User: How does a small protein hold on to a patch of loops and helix ends where greasy side chains, charges and backbone groups lie side by side? The target is a GntR family transcriptional regulator from Actinomycetes, and the binder is a 78-residue minibinder.

Target: MTGRTSRRGPRGAGMTDSAGTASRVADALREQIVSGELKPGTRLSEERMRKLHGVSRSTLREAYQRLIRERLLVHELSRGVFVRQLSREDVADLYRIRRIVECAAVRSIRVLTPAGLRRLSVSVADGRTAAEESRWDDVAAASIRFHEALVALAGSERLDVMMSGILAEFRLAYAHMRDTQVFHAAYLDRNKEIAEALSSGDVEGAAALLEAYLTDSEAALCEGHFVK

Starting binder: MRLEYVRLLVREIGLEGDEELVAEIARRVLESRDAGRDVVFESRDFRITVKPRGESMRVFAEDLDTGERYFLFLLDVN

Folding the sequences together gives this model.
Amino acid sequence: MTGRTSRRGPRGAGMTDSAGTASRVADALREQIVSGELKPGTRLSEERMRKLHGVSRSTLREAYQRLIRERLLVHELSRGVFVRQLSREDVADLYRIRRIVECAAVRSIRVLTPAGLRRLSVSVADGRTAAEESRWDDVAAASIRFHEALVALAGSERLDVMMSGILAEFRLAYAHMRDTQVFHAAYLDRNKEIAEALSSGDVEGAAALLEAYLTDSEAALCEGHFVK
Amino acid sequence: MRLEYVRLLVREIGLEGDEELVAEIARRVLESRDAGRDVVFESRDFRITVKPRGESMRVFAEDLDTGERYFLFLLDVN
């Protein structure tokens, strides 16, 4: 009974390379979209992107499907895959969902743990550090992480998944902005105020600050920052 | 009062099933509400502070060994 079939040896990192490679490609494209290097409305040719990233067609398609599920890309019938372009109506609807979900999540908080508070404070600190270094795309990313952390305090895995999808799509609105520094500077400290209200046990105060935040930021984004 | 939330705090501090502690916290919440003042006590190696705040009550549990603090927010204390 010597039928050992492992003669070709164990496969090392190569066995996980296609899944890990698709994740790396998705991460690279996500970063390019968030940074503005890949602009909304840009077509992502499979042939060019496969060559650029040095990957198989199936690996690229897997990366694209991840980003479509994140609503960063869209497949347009007979035209291919594009970076999503948000309309003013898309942004208004995303703010509507954010107000409903985020404010309700905050009002539902009953127990707040050191880990939950730490997640909030880390995202606030990351945003401040990025601003001090004039890394305004990183300020925006830290703000997204803050609002994800805020919703996570409601303690629902299903809500976390839904909110992650909403905020991933919302990142496209920041890529549109002509004056990202002015916008983000105005809101840099408001996340800190929300976190401080929670840390003092003021759940309703935190919810009120959040509602005002979302209302004010929608007005600022829609009035001053869309080209049309 | 919503004892399920007091039980959730007790679980999060690592003492799930300690109904005696649940009852003690609940009594102190009512004491604090009735007196309109902070109530502080120590139990199970925690310092527990109950603070009335408008129409709500806040409960802080500080681990005396690590200094980490847990918070409970009670909105319907009746």
């Amino acid at each position: 009974m010597t039928g050992r079939t492992s003669r070709r040896g164990p496969r090392g990192a190569g066995m996980t390379d296609s899944a890990g490679t698709a994740s790396r490609v998705a991460d690279a494209l996500r970063e390019q979209i968030v940074s503005g290097e890949l602009k909304p409305g840009t077509r992502l040719s499979e042939e060019r992107m496969r060559k650029l990233h040095g990957v198989s067609r199936s690996t690229l398609r897997e990366a694209y499907q991840r980003l479509i599920r994140e609503r960063l890309l869209v497949h347009e019938l007979s035209r291919g895959v594009f970076v999503r372009q948000l309309s003013r109506e898309d942004v208004a609807d995303l703010y509507r969902i954010r107000r409903i979900v985020e404010c309700a999540a905050v009002r539902s908080i009953r127990v707040l743990t050191p880990a939950g508070l730490r997640r909030l404070s880390v995202s606030v600190a990351d945003g401040r550090t990025a601003a001090e270094e004039s890394r305004w795309d990183d300020v925006a990313a830290a703000s997204i992480r803050f609002h994800e952390a805020l919703v996570a305090l409601a303690g629902s895995e299903r809500l976390d998944v839904m909110m992650s999808g909403i905020l991933a799509e919302f990142r496209l609105a920041y890529a549109h902005m002509r004056d990202t520094q002015v916008f983000h500077a105005a809101y840099l400290d408001r996340n800190k105020e929300i976190a401080e209200a929670l840390s003092s046990g003021d759940v309703e105060g935190a919810a009120a600050l959040l509602e005002a935040y979302l209302t004010d930021s929608e007005a600022a984004l829609c009035e001053g920052h869309f080209v049309k | 009062m919503r004892l399920e939330y007091v039980r959730l705090l007790v679980r999060e501090i690592g003492l799930e099933g300690d109904e005696e502690l649940v009852a003690e916290i609940a009594r102190r919440v009512l004491e604090s509400r009735d007196a309109g003042r902070d109530v502080v006590f120590e139990s199970r190696d925690f310092r527990i502070t109950v603070k009335p705040r408008g129409e709500s009550m806040r409960v802080f549990a500080e681990d005396l060994d690590t200094g980490e603090r847990y918070f409970l927010f009670l909105l319907d204390v009746n």

Expert: In general, it has to cover nonpolar surface while giving partners to the polar groups it shields from water. The complexes here are computed models, so structures and binding outcomes alike are predictions, not measurements. Each variant makes one change to the template, the best binder so far.

User: Does Y70T tend to improve or spoil binding?

Expert: It seems to do neither in the prediction. On the binder's fourth strand, Y70 rests against target T113 and P114. The smaller threonine keeps only T113, while binder R58 gains a salt bridge to target D202. The starting binder remains the template.

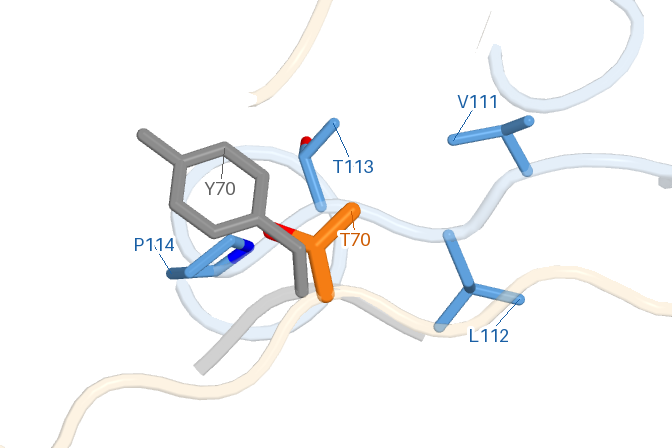
Y70T beside target V111, L112, T113 and P114, with the old side chain gray, the new one orange and target residues blue. Here and below, any dashes link polar atoms that lie close in one sampled model; some don't hold up in repeat predictions, and the text doesn't count them.

User: Does L9G leave binding unchanged?

Expert: No, predicted binding goes down, so L9 stays. This leucine in the binder's first helix lies against target V111, and with glycine the binder cannot be placed reliably. Losing a nonpolar contact and loosening the helix are both plausible causes.

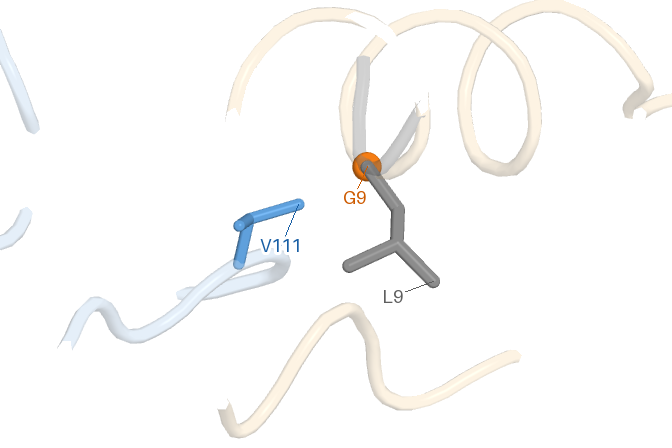
L9G laid onto the template's pose, near target V111.

User: If we introduce E12G, should we expect the binder to improve?

Expert: No, expect no meaningful difference. E12, on the same helix, touches target V111 and T113. Glycine only grazes T113, while binder L72 settles against target R110. The glutamate's contacts appear dispensable, but the template keeps E12.

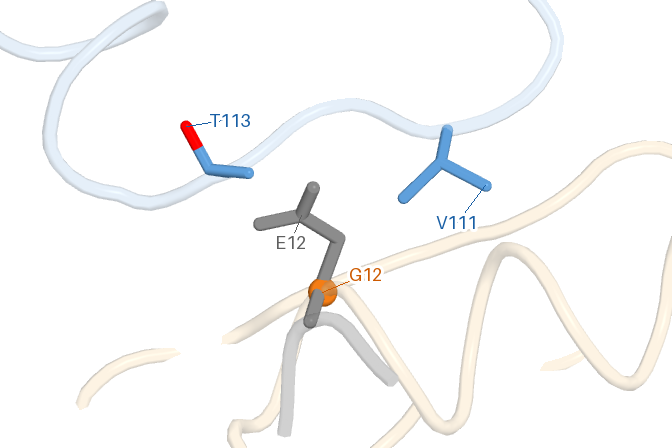
E12G near target V111 and T113.

User: Assess whether L8Y damages binding.

Expert: It does; predicted binding suffers, and the change is dropped. L8 is another first-helix contact with target V111, and the tyrosine variant has no dependable bound arrangement. A bulky, rigid ring may fit poorly beside that valine.

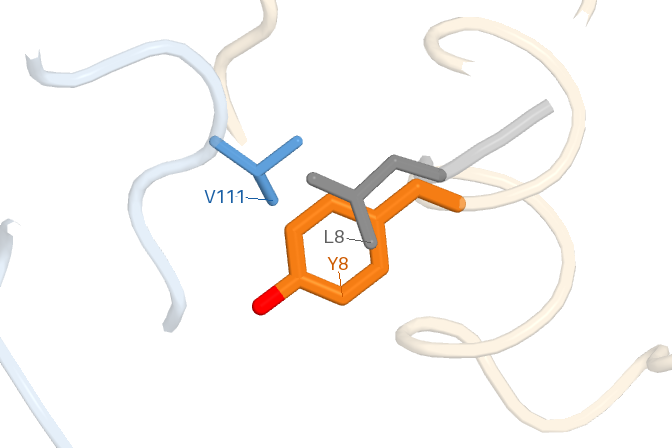
L8Y beside target V111.

User: Could L72D cost the binder some of its grip?

Expert: Yes, the modelled grip loosens, so L72 stays. This fourth-strand leucine only brushes target R110 and V111, yet aspartate leaves the binder's placement uncertain. Such light contacts do not explain the loss by themselves.

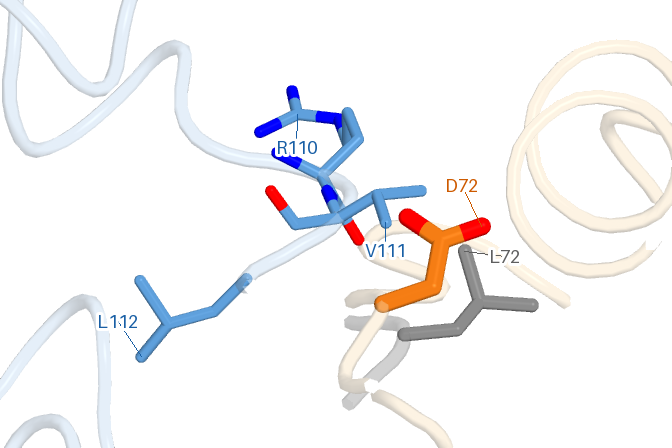
L72D overlaid on the template's pose, with target R110, V111 and L112.

User: Does lysine there, L72K, tend to help or spoil binding?

Expert: It tends to spoil predicted binding, and the template is unchanged. Leucine's faint contacts with target R110 and V111 again give way to an uncertain complex. Since both charges do worse, the position may need a nonpolar side chain, perhaps to support the binder's own fold.

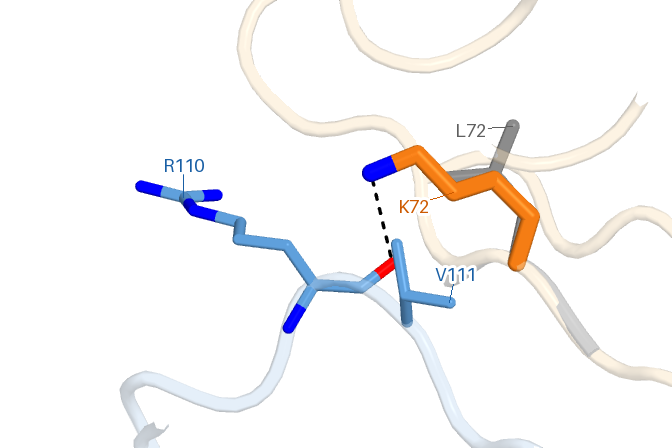
L72K near target R110 and V111.

User: Is binding the same with L75P?

Expert: No, predicted binding goes up by a large margin, and this variant becomes the template. In the loop after the fourth strand, proline lies against target R110 just as leucine does. Binder R58 also gains a salt bridge to target D202, but that bridge appears with Y70T without a net benefit. Proline restricts the backbone, so it may steady the loop in a suitable shape.

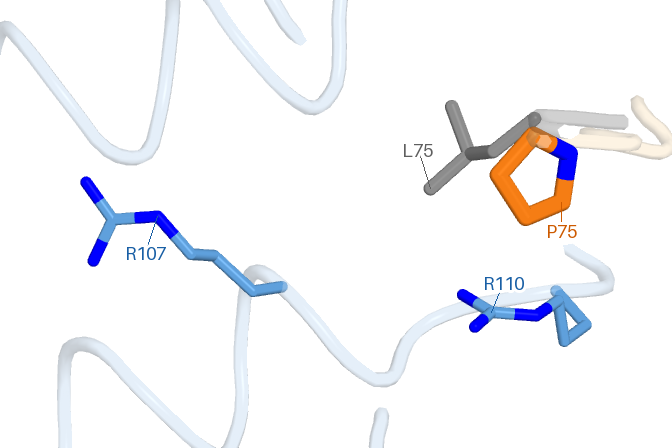
L75P with target R107 and R110.

User: Should we expect an improvement from L8E?

Expert: No, expect about the same binding. Glutamate keeps leucine's contact with target V111 and also reaches target R110, forming a salt bridge. Meanwhile, binder P75 loses contact with R110, and binder R58 loses its bridge to target D202. Gains and losses may cancel, and the template keeps L8.

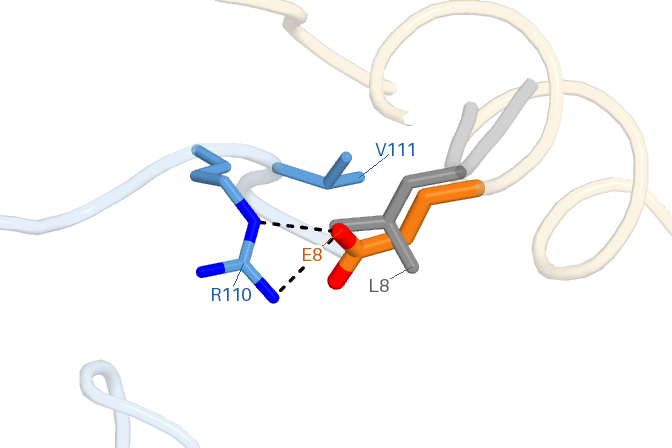
L8E beside target R110 and V111.

User: Assess whether L72D does damage now that P75 is in place.

Expert: It does; predicted binding suffers greatly, and L72 is retained. The leucine still only skims target R110 and V111, and the aspartate variant again has no trustworthy placement. Even with a target arginine nearby, a negative charge seems ill suited to this strand position.

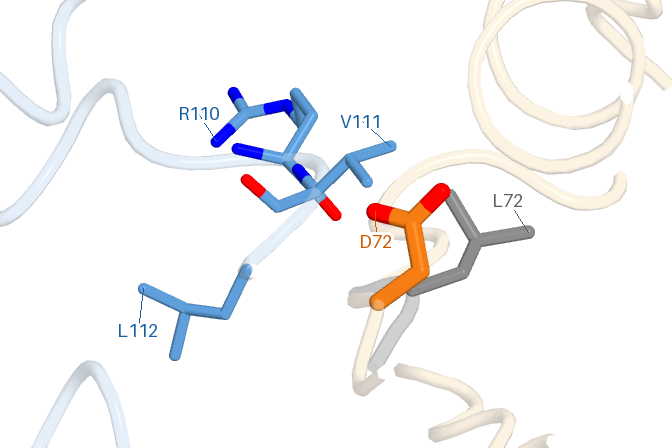
L72D laid onto the pose of the P75 template, with target R110, V111 and L112.

User: Could Y5F weaken the grip?

Expert: No, the predicted grip stays as before, and so does the template. Either ring at this first-helix position leans on target R110, suggesting that the tyrosine hydroxyl adds little.

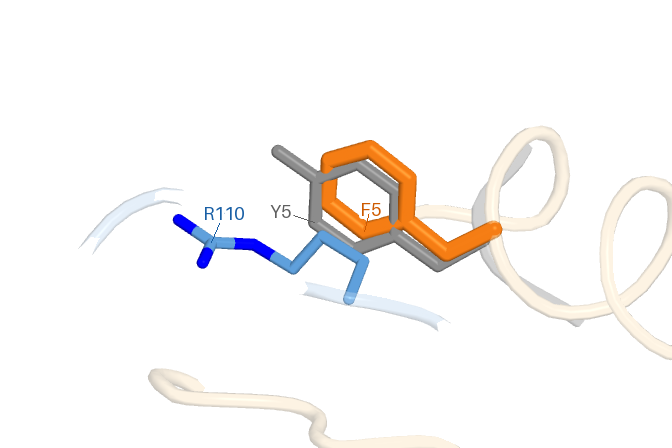
Y5F beside target R110.

User: Is F71Y likely to improve binding or spoil it?

Expert: Neither, according to the prediction. F71, on the fourth strand, makes a backbone-to-backbone hydrogen bond with target L112 and touches both L112 and G201. Tyrosine keeps all this, reaches target L117 and hydrogen bonds to the backbone of target S199. The cost of taking its hydroxyl out of water may offset those additions, and the change is not kept.

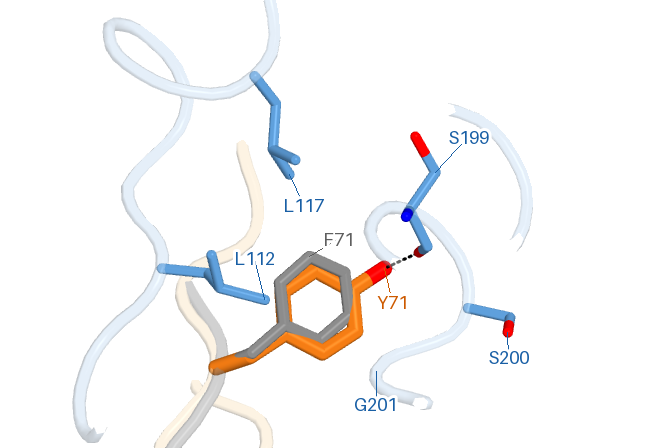
F71Y among target L112, L117, S199, S200 and G201.

User: Does R58V leave binding where it is?

Expert: No, computed binding goes up, and V58 joins P75 in the template. On the binder's third strand, arginine hydrogen bonds to the backbone of target G201 and forms a salt bridge with target D202. Valine gives up both and simply sits against G201. A compact, strand-favoring side chain may suit the surface of a glycine better than a long, flexible one whose polar contacts compete with water.

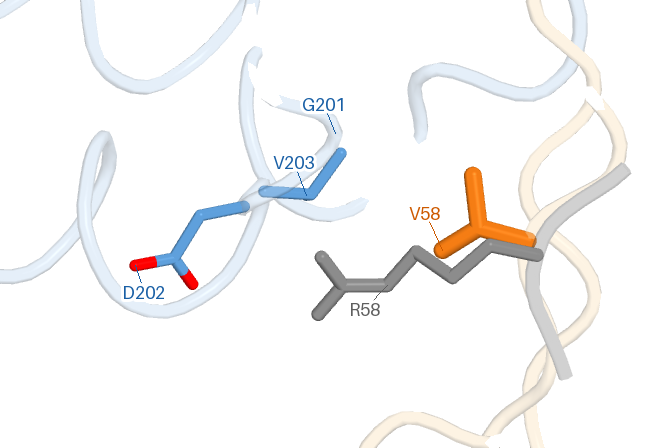
R58V near target G201, D202 and V203.

User: If we introduce L8R, should the binder improve?

Expert: No, expect no real difference, so L8 stays. Arginine touches target V111 as leucine does. Both arginine and glutamate have flexible carbon stems that could substitute for leucine where tyrosine's ring cannot, although the tyrosine result comes from an earlier template.

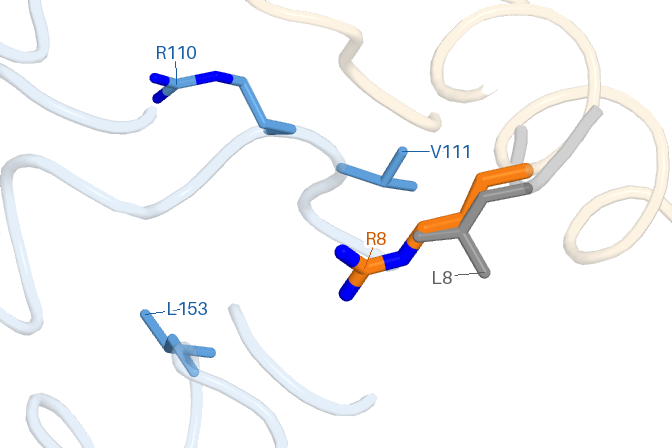
L8R with target R110, V111 and L153.

User: Assess whether R53F harms binding.

Expert: It doesn't; predicted binding is stable. On the binder's second strand, R53 hydrogen bonds to the backbone of target G201, whereas phenylalanine rests against target D202. The exchange appears even, and the template keeps R53.

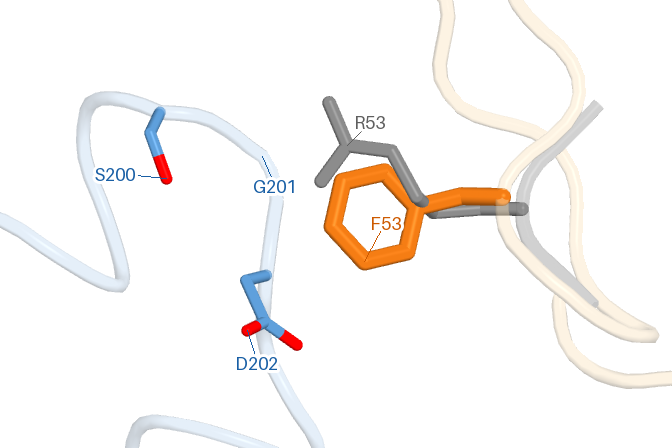
R53F near target S200, G201 and D202.

User: Could F71I cost the binder some of its hold?

Expert: No, the predicted hold tightens, and I71 enters the template. Isoleucine preserves the backbone hydrogen bond with target L112 and the contacts that phenylalanine makes in this template with L112 and S199, but loses target L117. Nearby, binder R69 gains a hydrogen bond to the backbone of S199. A smaller, beta-branched side chain may stabilize the strand or let it seat better.

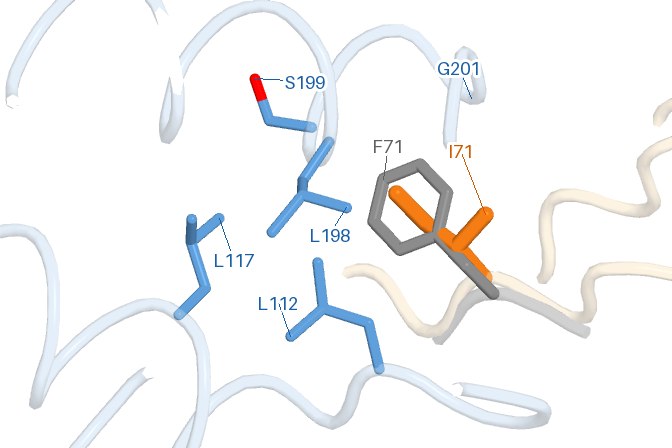
F71I among target L112, L117, L198, S199 and G201.

User: Does Y5D tend to strengthen or spoil binding?

Expert: It seems to do neither in the model, so Y5 stays. Aspartate keeps the contact with target R110 and adds a salt bridge to it. That exposed charge pair may be worth no more than a ring lying against the arginine.

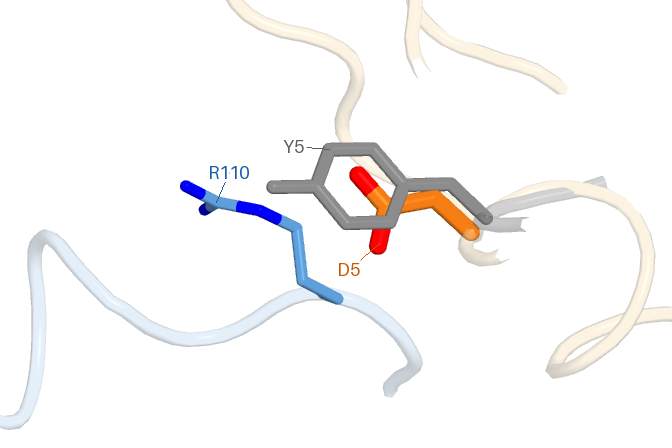
Y5D beside target R110.

User: Which design comes out best overall?

Expert: The one carrying L75P, R58V and F71I. It is predicted to bind far better than the starting binder, and its interface is modelled with confidence.

Final binder: MRLEYVRLLVREIGLEGDEELVAEIARRVLESRDAGRDVVFESRDFRITVKPRGESMVVFAEDLDTGERYILFLPDVN

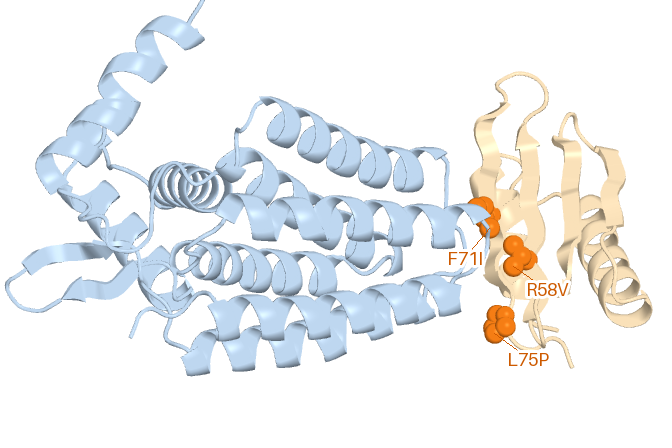
The whole final complex, with the target pale blue, the binder pale orange and the side chains that differ from the start as orange spheres.

User: What does this target want from a binder?

Expert: The predictions favor a strand paired with the target's loop, with backbone hydrogen bonds from binder I71 to target L112 and from binder F73 to target R110. F73 also fits against target I109, L112, L198, G201 and V203, and binder F60 covers target S200 and G201, though no variant tests either ring. Binder E68 and R53 add salt bridges to target R118 and D202, respectively.

Around that pairing, the models favor compact nonpolar residues: proline at binder position 75 beside target R110, valine at 58 against target G201, and isoleucine at 71 against target L112 and S199. They also favor keeping leucine at 9, against target V111, and at 72, despite its light contact. Binder positions 5, 12, 53 and 70 tolerate the replacements tried, and position 8 accepts leucine or a flexible charged side chain.

The predictions argue against glycine at 9, tyrosine at 8 and either charge at 72. They also give little reason to chase extra salt bridges to target R110, since those made from positions 5 and 8 bring no net gain.